The target was the putative nuclease HARBI1 from Strongyloidea, possibly a single domain of it.

Target sequence: MVGAIDGTHVKIIAPRESEDSYVSRKGYHSINVGAIADLDTKFLWISVAFPGKALDSRVFRSNVLYRDFSAGRKQGVLLGDSAYRLENFLLKPYLGDRMTEPQRRFTEALQRGRVCVGRAFEALKRQFLSLHTELQYDPESAAKIINAAVCLRNLCIATSERVH

Starting nanobody, numbered sequentially along the chain: EVQLQESGGGLVQAGGSLRLSCAASGRTFLLLTMGWFRQAPGKEREFVAEIFVPVDLTYYADSVKGRFTISRDNAKNTVYLQMNSLKPEDTAVYYCAARLIVNLDVYYWGQGTQVTVSS

A model of the two together, with the target as the first chain:
């Protein structure tokens, strides 16, 4: 598996239970949707199980996919941002202005390779406007809707390819 | 660990072309970058070109942009350097270089292949 990993917030109405957990750092209620997308903006993995207060790195580290990569059961490389931990399978940018030339080239390549996950989220939210605005559902129902939208997005990408 | 084997060096007249190859073996699933450096006599080793393997993004030194092209065959774990419009100042030993995900600060080097461009 080769792809870029990131999170996006999908706004929801205030939930009846555990409301504080769903308050994002920006003050609105959300689900923190974790995702991996390939260069063609296809979603390879999603997580819809975490409230908006959860950090992107926690969303990923709590998932079976993380355990599979860590154990060597799954091979590949993920392109992350600075919020993720450096792992043998997860790359993150160097920060600051004191980079060596190889570190600078690496960071530029990583940033260019990560454009695809941002584009995947934009396309998803453009196609399914309620994911851009606010879902009028509890977290459990909202998660099902998000998962269905991602599946439909991937289907749209697949059906635009030529058969053979 | 990864091992790198270069081929394709030689003597060519100015304005000519040459294609270098580098095959990687060993722990190739950890490859982060593959590329080329060169060293002329009495000079420091300098960067020529590289591919960021996970997404096949390419980078070139300014001195070779537009003349050299780096490419990769994923199935063979082999990188190529197509060198066109060669100049006498391109004369050097060309080294294949790789980095692995597990140690971003360490280069693995090939043995080098001589490229000589005559005027």

All structures and binding effects here are model predictions, and experiments might show something different.

The first candidate, I101→L in the nanobody's CDR3, was predicted to impair binding. Isoleucine had rested against the target's V77 and N88, whereas leucine left both and met L91. The two side chains are the same size, which suggests that branching close to the backbone suited this spot. The starting design remained the reference.

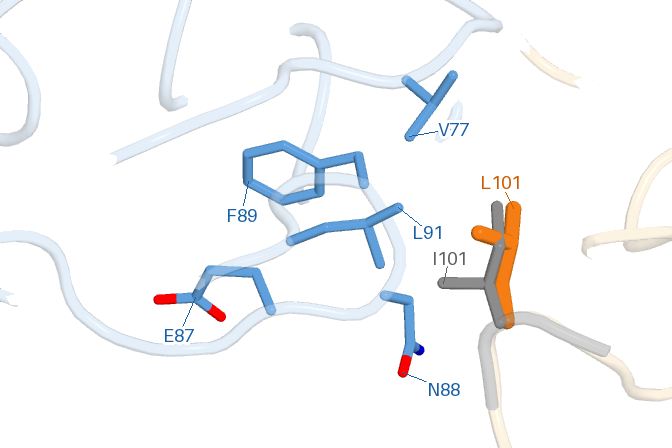
I101→L beside target V77, N88 and L91, with the old side chain in gray, the new one in orange and target residues in blue. The close-ups each come from a single predicted structure, whose polar contacts are dashed; a bond that most other predictions lack is treated as absent in the text.

In silico, F52→Y in CDR2 lowered predicted affinity sharply and was dropped. Phenylalanine had sat among the target's L79, L91, F106, A109 and L110, all nonpolar. The tyrosine variant could not be placed reliably, so its contacts were unknown, but an added hydroxyl plausibly found neither room nor a hydrogen-bonding partner there.

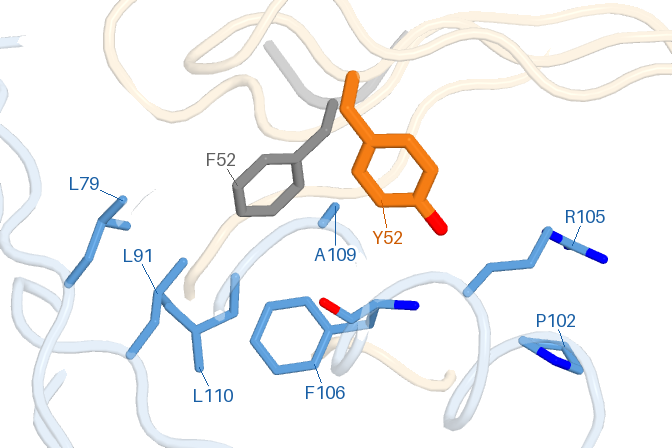
F52→Y with target L79, L91, F106, A109 and L110.

With E50→D in CDR2, modelled engagement with the target faded a great deal, and the reference stood. Glutamate had lain against the target's R105 and formed a salt bridge with it. No dependable binding arrangement emerged for aspartate, which keeps the charge but is one carbon shorter and may have been unable to reach.

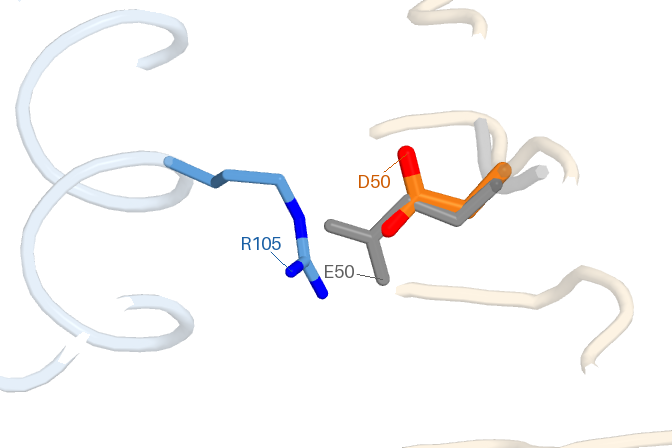
E50→D with target R105.

F29→H in CDR1 was predicted to improve binding, and this candidate became the reference. Phenylalanine had only grazed the target's Q75, and histidine made no lasting contact, so the contacts did not explain the gain. A more polar ring may simply have suited the edge of the interface.

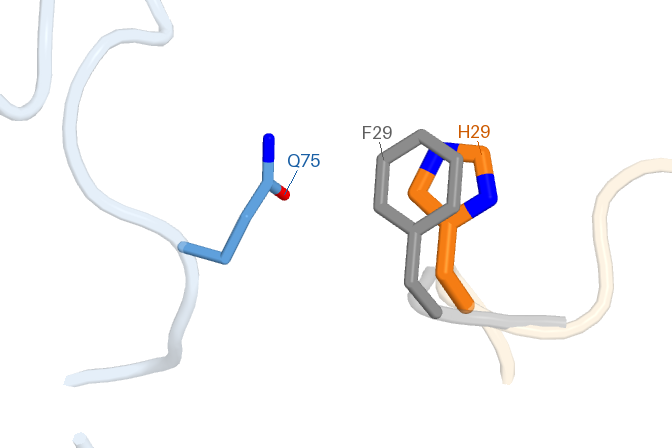
F29→H with target Q75.

L32→F in CDR1 lowered computed affinity greatly and was discarded. Leucine had leaned on the target's F106, and phenylalanine touched both F106 and L91. Elsewhere, the nanobody's I101 reached target L91, while its E50 stopped packing against target R105. Extra contacts did not mean a better fit, perhaps because the rigid ring was too bulky for the space.

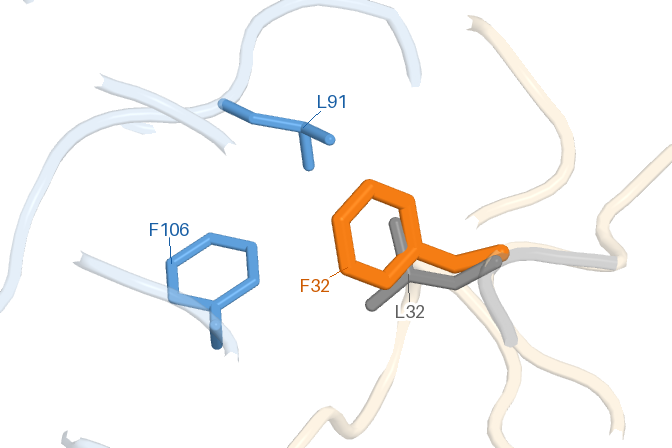
L32→F with target L91 and F106.

The L57→I variant's predicted engagement intensified, making it the new reference. This CDR2 residue lay against the target's A109 and R112 both before and after. The differences appeared at other nanobody positions: L32 now touched target L91, and Y59 gained a hydrogen bond to the backbone of target R105. The altered shape may have let the nanobody settle more snugly on the helix.

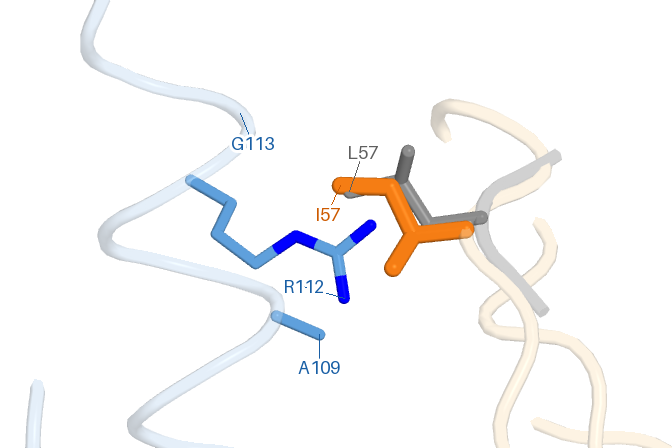
L57→I with target A109, R112 and G113.

L32→I was expected to strengthen binding and was carried forward with H29 and I57. Isoleucine kept leucine's contacts with the target's L91 and F106 and added V77, while the nanobody's I101 picked up target F89. Set beside the phenylalanine result, this suggested that the hydrophobic patch rewarded a better shape at the same size more than added bulk.

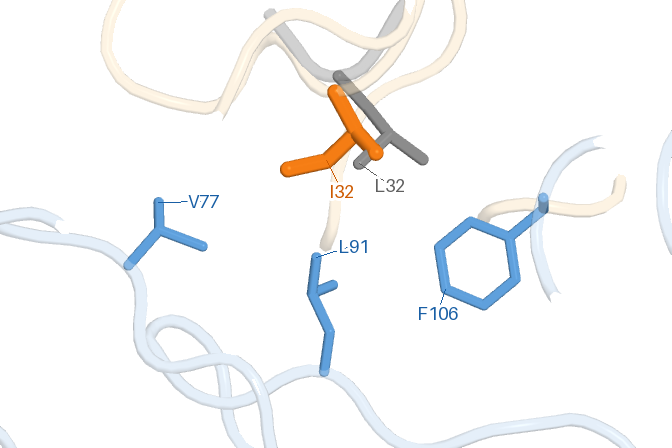
L32→I with target V77, L91 and F106.

In silico, V102→R in CDR3 did not appreciably alter predicted affinity, so the reference kept valine. Both side chains merely brushed the target's N88. Such indifference to a large change in size and charge suggested a position facing mostly solvent.

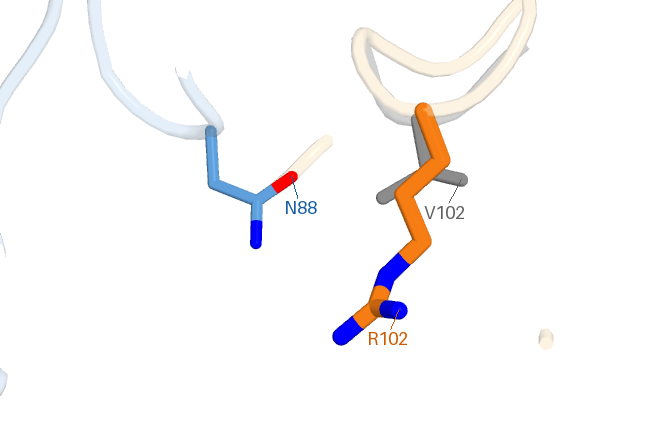
V102→R with target N88.

With T33→I in CDR1, modelled engagement remained steady, and the mutation was not adopted. Threonine had made no persistent contact, whereas isoleucine reached the target's F106. The nanobody's E50 also packed against target R105 again, but its Y107 lost a hydrogen bond to that arginine and its R99 no longer lay close to it. These gains and losses may have cancelled out.

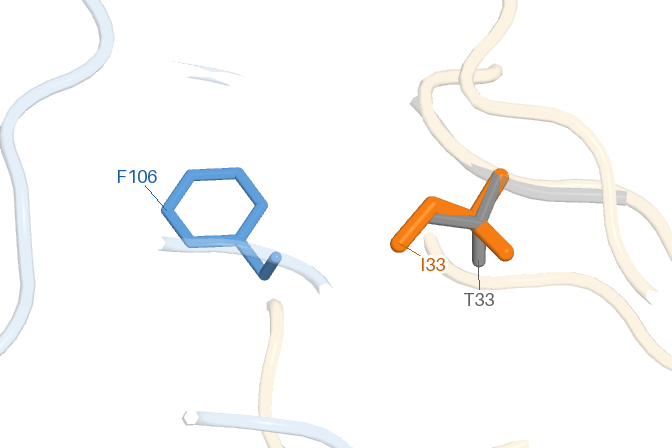
T33→I with target F106.

Y107→R in CDR3 was predicted to weaken binding and was set aside. Tyrosine had rested on the target's P102 and hydrogen-bonded to R105; arginine did neither and put a positive charge near R105. The nanobody's R99 also drew away from target P102 and R105, while its V102 settled against target N88. Repulsion between the new arginine and the target's was a plausible cause.

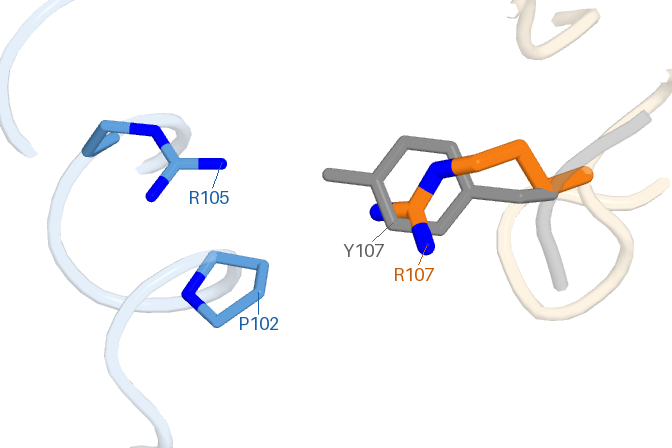
Y107→R with target P102 and R105.

Computed affinity barely moved with I57→R, and isoleucine stayed. Arginine preserved the contacts with the target's A109 and R112 and added a salt bridge to E108, but it also brought its charge close to R112. The attraction may have been offset by that repulsion, a common risk on a surface of mixed charge.

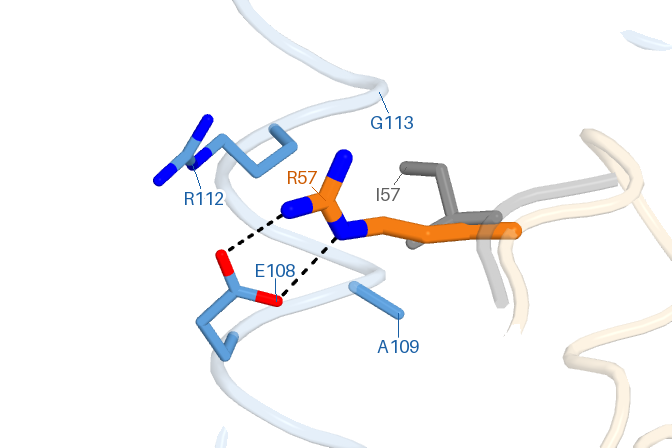
I57→R with target E108, A109 and R112.

The R99→I variant's predicted engagement held level, leaving the reference unchanged. In CDR3, arginine had packed against the target's P102 and hydrogen-bonded to its backbone, while sitting near the like charge of target R105. Isoleucine had no stable contact, though the nanobody's E50 regained its packing on R105. Relief from repulsion may have made up for the lost bond.

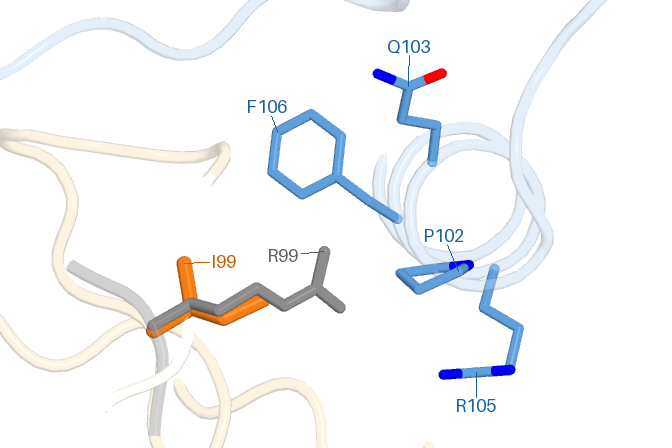
R99→I with target P102, Q103, R105 and F106.

Y107→F was expected to make no real difference to binding and was not kept. The ring still lay on the target's P102, but without the hydroxyl the hydrogen bond to R105 disappeared. That bond apparently contributed little, as often happens when water can take a partner's place.

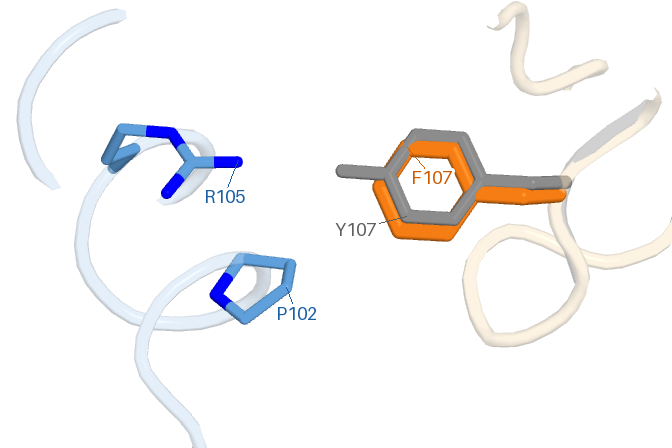
Y107→F with target P102 and R105.

In silico, Y107→A also left predicted affinity about the same, and the reference kept tyrosine. Alanine gave up the contacts with target P102 and R105, and the nanobody's R99 lost its hydrogen bond to the P102 backbone and moved away from R105. Since even the ring was dispensable, the earlier penalty for arginine more likely came from its charge than from the missing tyrosine.

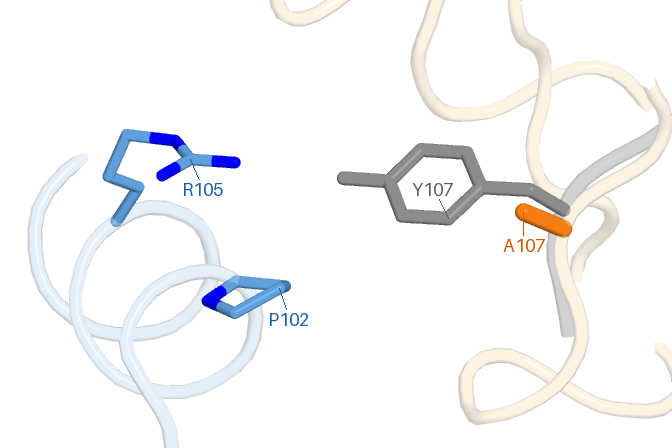
Y107→A with target P102 and R105.

With F52→W, modelled engagement faded severely, and the candidate was dropped. In the reference, phenylalanine fitted among the target's L91, F106, A109 and L110. As with tyrosine, the tryptophan variant yielded no trustworthy placement. Both replacements are larger and add a polar group, so the results were consistent with a tight, nonpolar pocket.

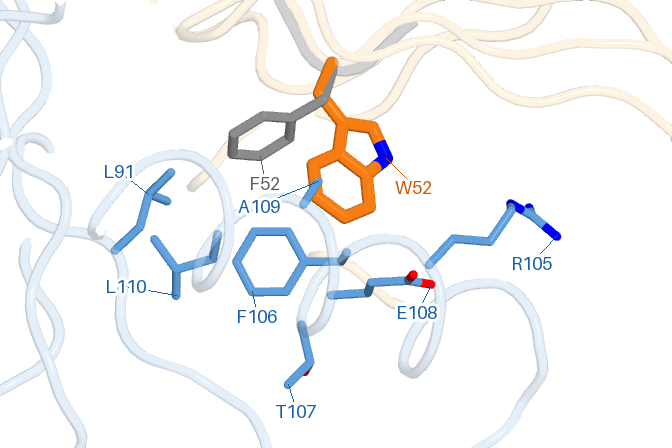
F52→W laid onto the reference's pose, with target L91, F106, A109 and L110.

The best design overall was F29→H + L32→I + L57→I. It was predicted to bind far better than the starting nanobody, and its interface was modelled with confidence.

Final sequence: EVQLQESGGGLVQAGGSLRLSCAASGRTHLLITMGWFRQAPGKEREFVAEIFVPVDITYYADSVKGRFTISRDNAKNTVYLQMNSLKPEDTAVYYCAARLIVNLDVYYWGQGTQVTVSS

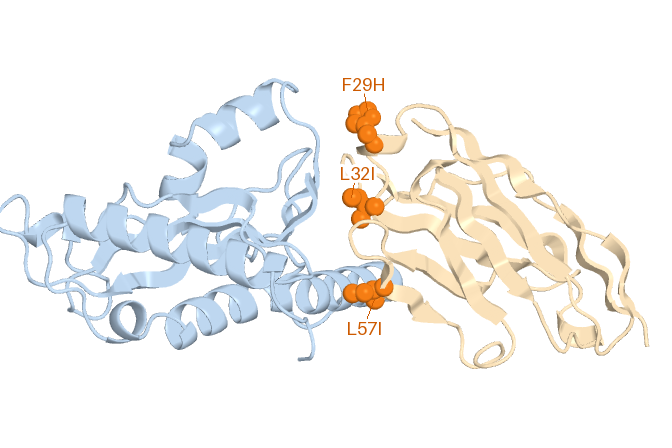
The final complex, with the target in pale blue, the nanobody in pale orange and the side chains of F29→H, L32→I and L57→I as orange spheres.

For this target, the predictions favored closely fitted nonpolar side chains on the helical face around F106 and A109 and on the neighboring V77, F89 and L91. On the nanobody, that meant phenylalanine at 52 and isoleucine at 32, 57 and 101, although arginine did about as well at 57. They also favored glutamate at 50, long enough to pair with target R105, and histidine over phenylalanine at the peripheral position 29. The nanobody's Y59 hydrogen-bonded to the backbone of target R105 and A109 and its D105 to target Y94 and Q103, while its F47, V55 and L104 added packing, but none of these was varied. Nanobody positions 33, 99 and 102 tolerated the replacements tried, and 107 accepted phenylalanine or alanine. The changes to avoid, by these predictions, were a larger or more polar ring at 52, phenylalanine at 32, a shorter acid at 50, leucine at 101, and a positive charge at 107 beside the target's R105.